# Antibody Fv edits against a TfoX N-terminal domain-containing protein

The target was a bacterial TfoX N-terminal domain-containing protein.

Target sequence: MFGGYGLYHCSKFFGIIHKGRLYFKVTPKTISLYKGHGMKPFRPNAKQTLKSFYEMPPDILEDAERLVAWAQEAGKK

Starting Fv, numbered sequentially along each chain: VH: EVQLVESGGGLVQPGRSLRLSCAASGFTFDDYFMHWVRQAPGKGLEWVSGIDDDGLMIDYADSVKGRFTISRDNAKNSLYLQMNSLRAEDTALYYCAKTLPPFYDGPPRDYYWGQGTLVTVSS VL: DIQMTQSPSSLSASVGDRVTITCRASQSIDSYLNWFQHKPGKAPKLLIYGASNLESGVPSRFSGSGSGTDFTLTISSLQPEDFATYYCQQGYLFLYWTFGQGTKLEIK

A model of the two together, with the target as the first chain:
Amino acid sequence: MFGGYGLYHCSKFFGIIHKGRLYFKVTPKTISLYKGHGMKPFRPNAKQTLKSFYEMPPDILEDAERLVAWAQEAGKK
Amino acid sequence: EVQLVESGGGLVQPGRSLRLSCAASGFTFDDYFMHWVRQAPGKGLEWVSGIDDDGLMIDYADSVKGRFTISRDNAKNSLYLQMNSLRAEDTALYYCAKTLPPFYDGPPRDYYWGQGTLVTVSS
Amino acid sequence: DIQMTQSPSSLSASVGDRVTITCRASQSIDSYLNWFQHKPGKAPKLLIYGASNLESGVPSRFSGSGSGTDFTLTISSLQPEDFATYYCQQGYLFLYWTFGQGTKLEIK
């Protein structure tokens, strides 16, 4: 699968791990948080851009409470 | 148990529109990616369009891009295909299909197809 | 974008024969290749997923192999109920499928 792994929460596909990078699913409500950190959408190859998945900011990755909060929001149905 | 039931097919003139529906039951619809696939008389299977579990990511075959619109309503457990500017070459049996999202590493895969609805585009 | 070419387009064989159908992708799709069986008047049925994994309830005479661009479906001992058209399908691209043109298997 593009050499990646899917992340699920209660059967909701919300995240991707690909080539050592973490991406979370975004919605119209949350996309500005990712863009505000300068993050870009996931490009698994030269031809595709997955506009609903954005890379996790490094500062969020290093903060367990914020990472959990962002994961919970991405895993909401 | 698992059911996908397509409807909305029929006979229409070229240039007209149809809307296909696919009613889902027996599984948690909003956990799955959905697709439309068609088969023209005497031809093979042709993928038409796909939509992710939230309806946020969508793609189309080149042959239908700009004319067809896929959508879903997770509250109604339903998948739709709006077909505009129909052409004779759109004549086909249209299937809806479900699949697990990519990267799923859980239970056995759940590829399931409906029985199809026939669309005939003719003068 | 990714083209899938099946060979042969049609095939005639006897009960008990070993049958091999091939599928070639226009670029590497790793192992994201599925095989479907389609009989007239029925919905397509998944046989093999991920190039080599047998779907639950599918007879063990069916097997798949390959990775990259070249893939094979094998029926080790053909049965009368195996009359069908067989399709390969790439699942490598996100939300974008491509089917091969199909292989019609006729049994004598």
């Amino acid at each position: 699968m593009f050499g990646g792994y899917g992340l699920y929460h209660c059967s909701k596909f919300f995240g991707i791990i690909h080539k050592g990078r973490l991406y979370f699913k975004v919605t119209p409500k949350t996309i500005s948080l990712y863009k505000g950190h300068g993050m870009k959408p996931f490009r698994p190859n030269a031809k595709q851009t997955l506009k609903s998945f954005y890379e996790m900011p490094p500062d969020i990755l290093e903060d367990a409470e914020r990472l959990v909060a962002w994961a919970q929001e991405a895993g909401k149905k | 148990e698992v059911q996908l039931v397509e409807s909305g097919g029929g006979l229409v003139q070229p240039g007209r529109s149809l809307r296909l529906s696919c009613a889902a039951s027996g599984f948690t619809f909003d956990d799955y990616f959905m697709h439309w696939v068609r088969q023209a008389p005497g031809k093979g299977l042709e993928w038409v369009s796909g939509i992710d579990d939230d309806g946020l990511m969508i793609d189309y075959a080149d042959s239908v891009k700009g004319r067809f619109t896929i959508s879903r309503d997770n509250a109604k457990n339903s998948l739709y295909l709006q077909m505009n500017s129909l052409r004779a070459e759109d004549t086909a049996l249209y299937y809806c299909a479900k699949t697990l999202p990519p990267f799923y590493d859980g239970p056995p895969r759940d590829y399931y197809w409906g029985q199809g609805t026939l669309v005939t585009v003719s003068s | 974008d990714i083209q899938m070419t099946q060979s042969p387009s049609s095939l005639s064989a006897s009960v008990g024969d070993r049958v091999t159908i091939t599928c070639r992708a226009s670029q590497s799709i790793d192992s994201y290749l599925n095989w479907f069986q389609h009989k007239p008047g029925k919905a397509p049925k998944l046989l093999i997923y991920g190039a080599s994994n047998l779907e639950s309830g599918v007879p063990s005479r069916f097997s798949g192999s390959g990775s990259g661009t070249d893939f094979t479906l094998t029926i080790s001992s053909l049965q009368p109920e195996d009359f069908a058209t067989y399709y390969c399908q790439q699942g490598y691209l996100f939300l974008y499928w491509t089917f091969g043109q199909g292989t019609k298997l006729e049994i004598k």

All structures and binding effects here are model predictions, and experiments might show something different.

## Step 1: light-chain Y32F

The predicted binding call for Y32F was no change from the starting design, which served as the first reference. In CDR-L1, Tyr32 had rested against target Met1 and hydrogen-bonded to the backbone of Met1 and Phe2. Phenylalanine gave up that bonding but lay against Met1, Phe2 and Gly3. Elsewhere, heavy-chain Asp53 lost its salt bridge to target Lys12. The hydroxyl appeared dispensable, and the edit was not kept.

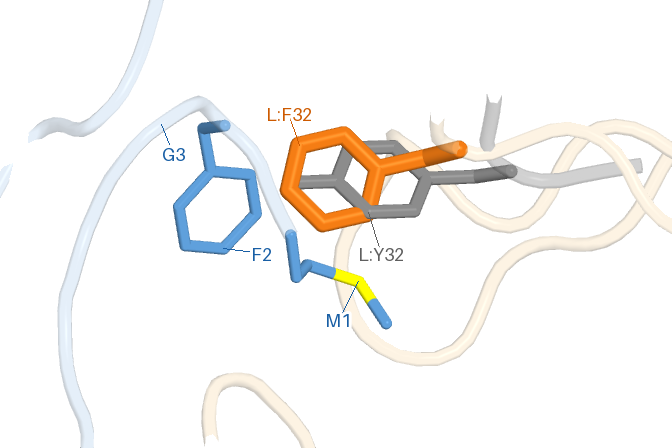
Light-chain Y32F beside target Met1, Phe2 and Gly3, with the old side chain in gray, the new one in orange and target residues in blue. Dashes in these pictures mark polar contacts in a single prediction; the text follows the consensus of the predictions, so the two can differ.

## Step 2: heavy-chain D53S

The modelled binding outlook for D53S was negative. Asp53 in CDR-H2 had formed salt bridges with target Lys12 and Lys25, whereas serine made no lasting contact. Removing a negative charge beside these lysines probably explained the loss, and aspartate stayed.

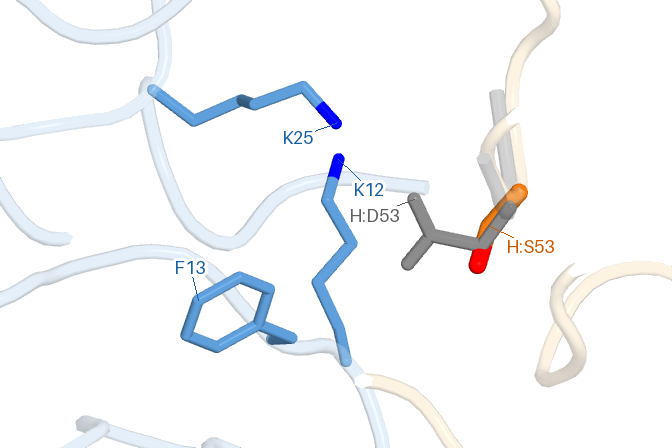
Heavy-chain D53S with target Lys12, Phe13 and Lys25.

## Step 3: heavy-chain P101W

With P101W, the binder was predicted to grip the target less well. Pro101 in CDR-H3 had sat against target Tyr8 and Phe13. Tryptophan retained those contacts, reached Met1 and Phe2, and showed a backbone hydrogen bond to Tyr8. The extra contact did not pay, perhaps because proline's rigid ring helped shape the loop. The edit was dropped.

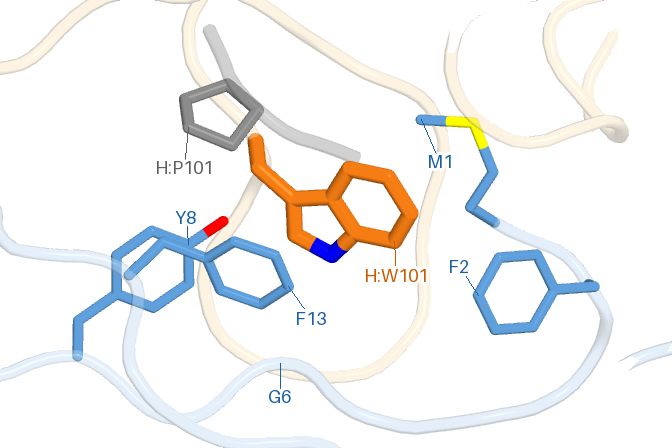
Heavy-chain P101W with target Met1, Phe2, Tyr8 and Phe13.

## Step 4: light-chain Q27L

Q27L gave a binder computed to be about as tight as the reference. Gln27 in CDR-L1 had only grazed target Lys47, and leucine found no stable partner. This peripheral position seemed to contribute little with either side chain, so the reference stood.

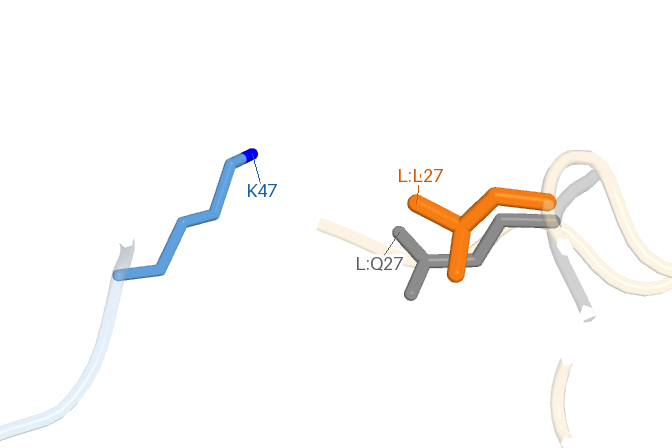
Light-chain Q27L near target Lys47.

## Step 5: heavy-chain Y104R

Per the model, Y104R probably left affinity unaltered. Tyr104 in CDR-H3 had leaned on target Tyr8 and made a backbone hydrogen bond to it. Arginine lost the bond but still touched the ring, suggesting that this contact did not need an aromatic partner. The edit was not adopted.

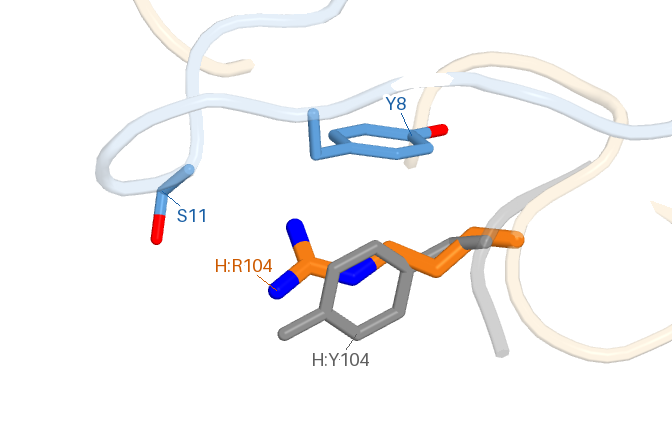
Heavy-chain Y104R with target Tyr8 and Ser11.

## Step 6: heavy-chain P101F

For P101F, the predicted binding call was a loss. Phenylalanine kept proline's contact with target Phe13, but met Tyr8 through a backbone hydrogen bond instead of close packing. As with tryptophan, an aromatic ring facing the target's aromatics did not make up for removing proline, which remained in place.

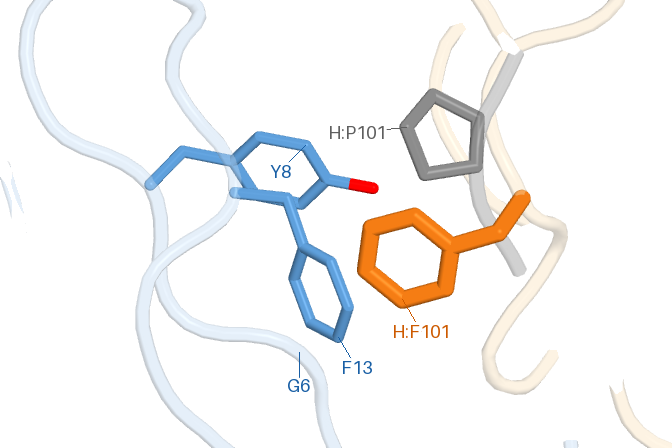
Heavy-chain P101F with target Gly6, Tyr8 and Phe13.

## Step 7: heavy-chain P108K

The computed outlook for P108K was stronger binding. Neither proline nor lysine at this CDR-H3 position had a steady contact with the target, so the contacts did not explain the gain. An indirect effect on the loop's shape was possible. The design with Lys108 became the reference.

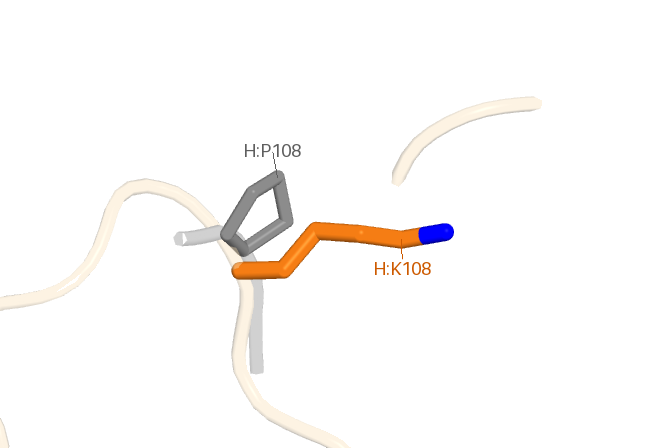
Heavy-chain P108K, with no target residue close enough to be drawn.

## Step 8: heavy-chain P101N

With P101N, the binder's predicted grip was far weaker. In the reference, Pro101 had nestled against target Tyr8 and Phe13, with a backbone hydrogen bond to Tyr8. The asparagine variant could not be placed reliably on the target, so its contacts were unknown. Asparagine offers neither proline's rigidity nor the nonpolar surface of the aromatic replacements, which may be why it fared worse still. It was discarded.

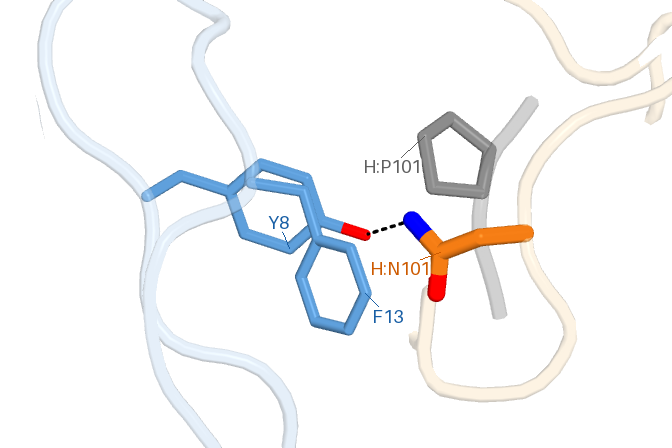
Heavy-chain P101N with target Tyr8 and Phe13.

## Step 9: light-chain L93T

L93T produced a looser binder than the reference in the prediction. Leu93 in CDR-L3 had fitted against target Gln48, while the shorter threonine only brushed Met1, Phe2 and Gln48. Neighbouring light-chain Phe94 also lost its backbone hydrogen bond to Gln48, although heavy-chain Asp54 gained contact with target Lys25. A poorer fit to the Gln48 loop was the likely cost, and leucine stayed.

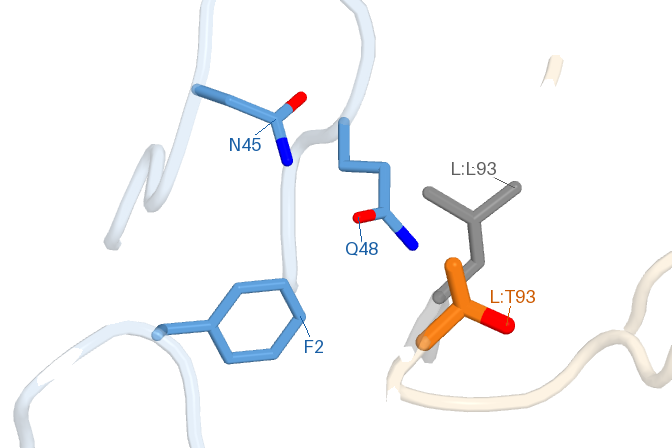
Light-chain L93T with target Phe2, Asn45 and Gln48.

## Step 10: heavy-chain D54W

According to the model, D54W probably lowered affinity sharply. Asp54 in CDR-H2 had formed a salt bridge with target Lys25, and with tryptophan no trustworthy binding arrangement emerged. The edit both removed a charge and added a bulky ring beside the target's lysines, and either could have been responsible. It was not kept.

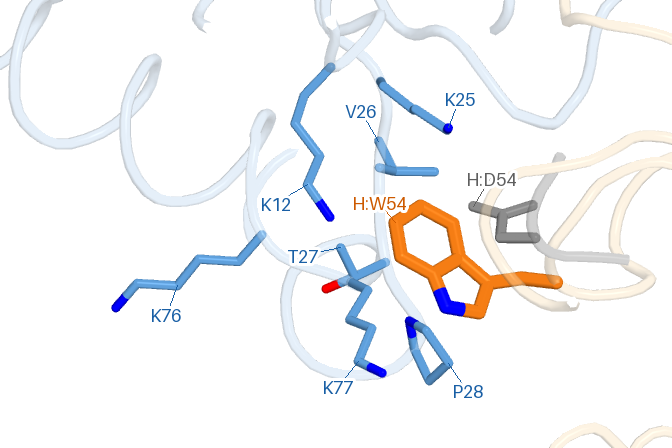
Heavy-chain D54W with target Lys12, Lys25, Lys76 and Lys77 among the surrounding residues.

## Step 11: light-chain Y92L

The modelled binding call for Y92L was a loss. Tyr92 in CDR-L3 had lain against target Phe2. Leucine touched both Met1 and Phe2, but heavy-chain Phe103 lost contact with target Phe13. The flat aromatic ring may have suited Phe2 better or helped position the neighbouring CDR-H3. Tyrosine was retained.

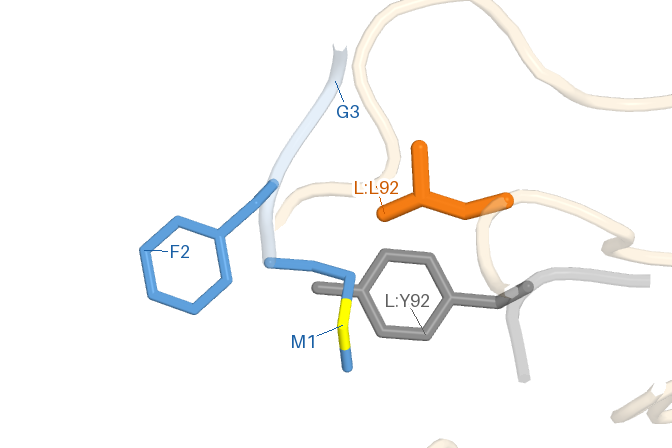
Light-chain Y92L with target Met1, Phe2 and Gly3.

## Step 12: light-chain L93I

The predicted binding outlook for L93I was negative. Where leucine had fitted against target Gln48, isoleucine merely skimmed Met1, Asn45 and Gln48, despite being the same size and similarly hydrophobic. Isoleucine and threonine both branch close to the backbone, so leucine's shape probably mattered here. The reference was unchanged.

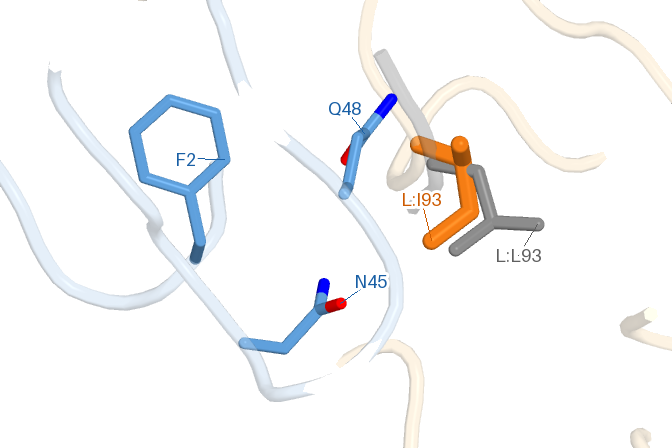
Light-chain L93I with target Phe2, Asn45 and Gln48.

## Step 13: heavy-chain M57E

With M57E, the binder was expected to grip the target better. Met57 in CDR-H2 had rested on target Leu50, Ser52 and Phe53. Glutamate gave up Phe53 but kept the others, and added hydrogen bonds to the backbone of Lys51 and Ser52 and to the Ser52 side chain. A carboxylate can accept bonds from a loop's exposed amides and hydroxyl, which plausibly outweighed the lost hydrophobic contact. Glu57 joined Lys108 in the new reference.

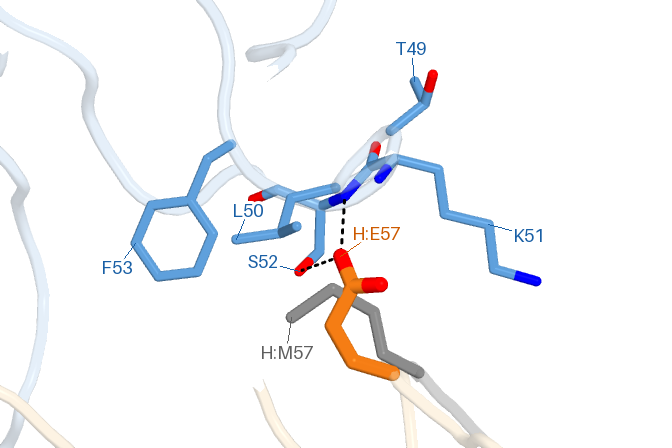
Heavy-chain M57E beside target residues Thr49 to Phe53.

## Step 14: heavy-chain Y104V

Y104V yielded a binder modelled to be about as tight as the reference. Valine touched target Tyr8 as tyrosine had, and light-chain Phe94 picked up a contact with target Phe13. Together with the arginine result, this suggested that the position tolerated quite different side chains. The edit was not carried forward.

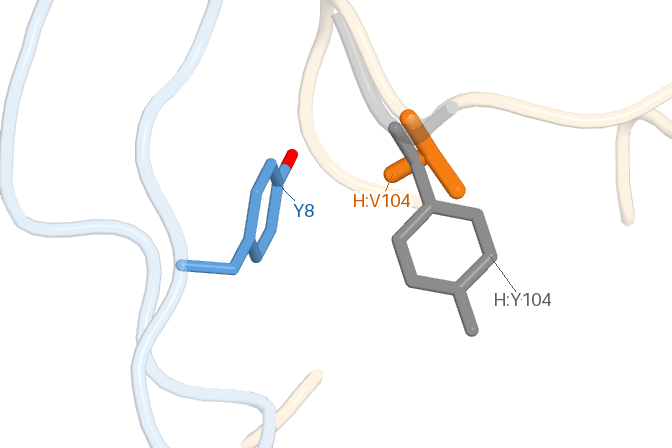
Heavy-chain Y104V beside target Tyr8.

## Step 15: heavy-chain E57L

In the model, E57L probably reduced affinity. Leucine restored the methionine-like contacts with target Leu50, Ser52 and Phe53, but lost glutamate's hydrogen bonds to Lys51 and Ser52. Both hydrophobic residues had now trailed glutamate, strengthening the inference that this loop rewarded hydrogen bonding more than contact with Phe53. Glu57 stayed.

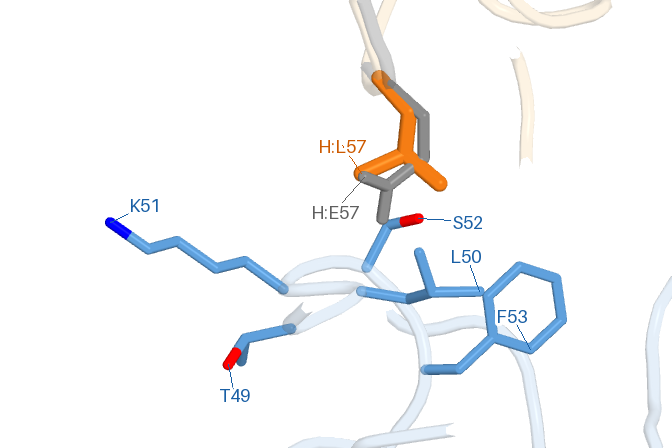
Heavy-chain E57L beside target residues Thr49 to Phe53.

## Step 16: heavy-chain D53E

The computed binding call for D53E was a loss. Aspartate had bridged target Lys12 and Lys25, while the longer glutamate paired only with Lys25. Charge alone was evidently not enough, and its placement probably mattered too. The missing Lys12 bridge was an uncertain explanation, since it had also vanished in step 1 without a net penalty. Aspartate was kept.

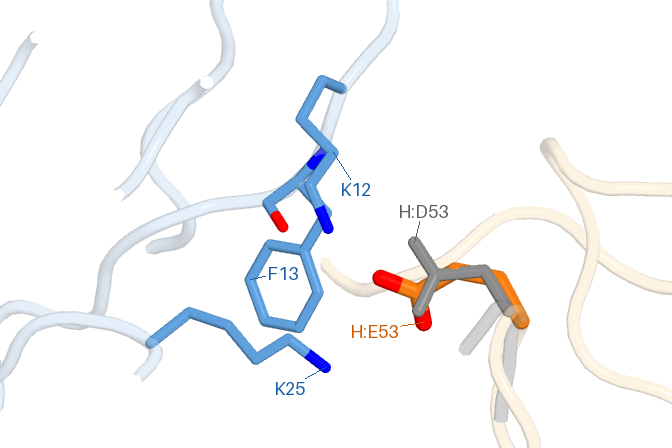
Heavy-chain D53E with target Lys12, Phe13 and Lys25.

## Step 17: heavy-chain P102S

For P102S, the predicted binding outlook was positive. Pro102 in CDR-H3 had contacted target Met1 and Phe13 and made a backbone hydrogen bond to Tyr8, whereas serine only grazed Tyr8 and Phe13. Next door, heavy-chain Phe103 left Met1 and gained contacts with target His18, Phe42 and Pro44. Heavy-chain Pro101 lost its packing against Tyr8, and heavy-chain Asp53 its salt bridge to Lys25. A more flexible backbone may have let Phe103 settle into a better site, offsetting those losses. Ser102 entered the reference.

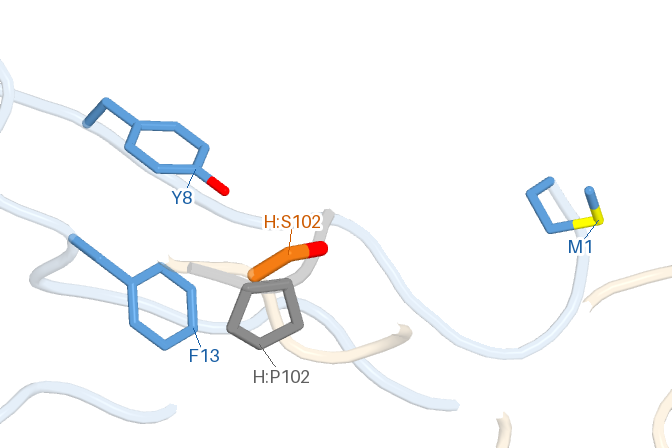
Heavy-chain P102S with target Met1, Tyr8 and Phe13.

## Step 18: heavy-chain D105Q

With D105Q, the binder was predicted to hold the target about as well as before. Neither aspartate nor glutamine at this CDR-H3 position made a persistent target contact, consistent with the charge mattering little. The edit was not adopted.

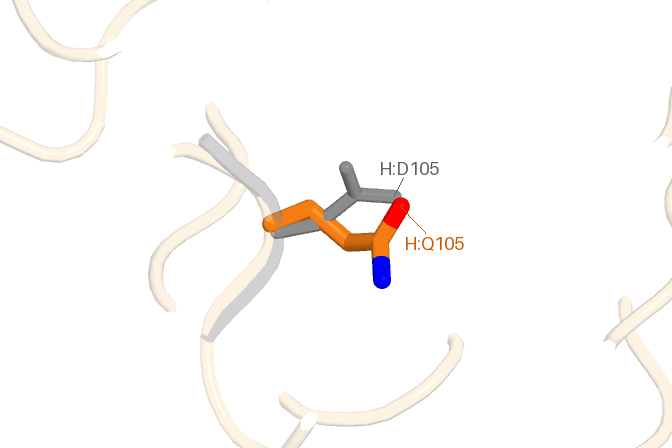
Heavy-chain D105Q, with no target residue near enough to be drawn.

## The final design

The best design was the reference from step 17, carrying heavy-chain M57E, P102S and P108K with an unchanged light chain. It was predicted to bind far better than the start, and its interface was modelled with confidence.

Final sequence: VH: EVQLVESGGGLVQPGRSLRLSCAASGFTFDDYFMHWVRQAPGKGLEWVSGIDDDGLEIDYADSVKGRFTISRDNAKNSLYLQMNSLRAEDTALYYCAKTLPSFYDGPKRDYYWGQGTLVTVSS VL: DIQMTQSPSSLSASVGDRVTITCRASQSIDSYLNWFQHKPGKAPKLLIYGASNLESGVPSRFSGSGSGTDFTLTISSLQPEDFATYYCQQGYLFLYWTFGQGTKLEIK

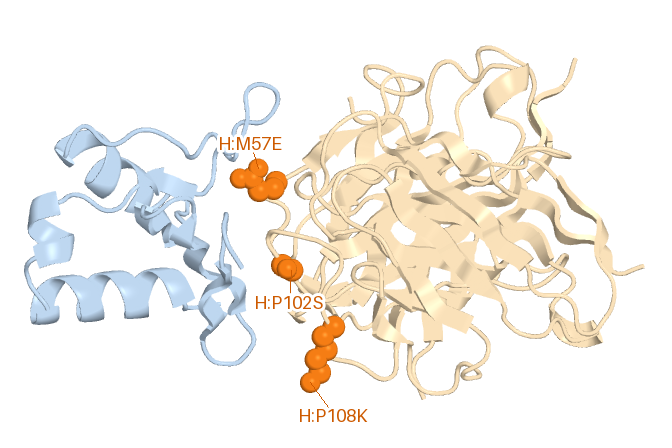
The whole final complex, with the target in pale blue, the binder in pale orange and the side chains that differ from the start as orange spheres.

## What the predictions favor against this target

The predictions favored acidic residues facing the target's lysines. In the final design, heavy-chain Asp52, Asp53 and Asp54 engaged target Lys12 and Lys25 between them, heavy-chain Asp31 met Lys77, and light-chain Asp1 met Lys47. Of these, only Asp53 and Asp54 were edited, and both were best left as aspartate. At heavy-chain position 57, glutamate was preferred over methionine or leucine, probably for its hydrogen bonds to target Lys51 and Ser52.

The nonpolar contacts centred on heavy-chain Pro101 and Phe33 against target Phe13, and heavy-chain Phe103 against Ile16, His18, Phe42, Pro44 and Leu50. Neither phenylalanine was varied. The model favored proline at heavy-chain 101 but serine at 102 and lysine at 108, so each proline needed judging separately. On the light chain it favored Tyr92 and Leu93, with Leu93 and the Phe94 backbone holding target Gln48.

The changes to avoid, on these predictions, were replacing heavy-chain Pro101, especially with asparagine, neutralizing or lengthening heavy-chain Asp53, putting tryptophan at heavy-chain 54, trading light-chain Tyr92 for leucine, and using a beta-branched residue at light-chain 93. The edits tried at light-chain 27 and 32 and heavy-chain 104 and 105 made little predicted difference.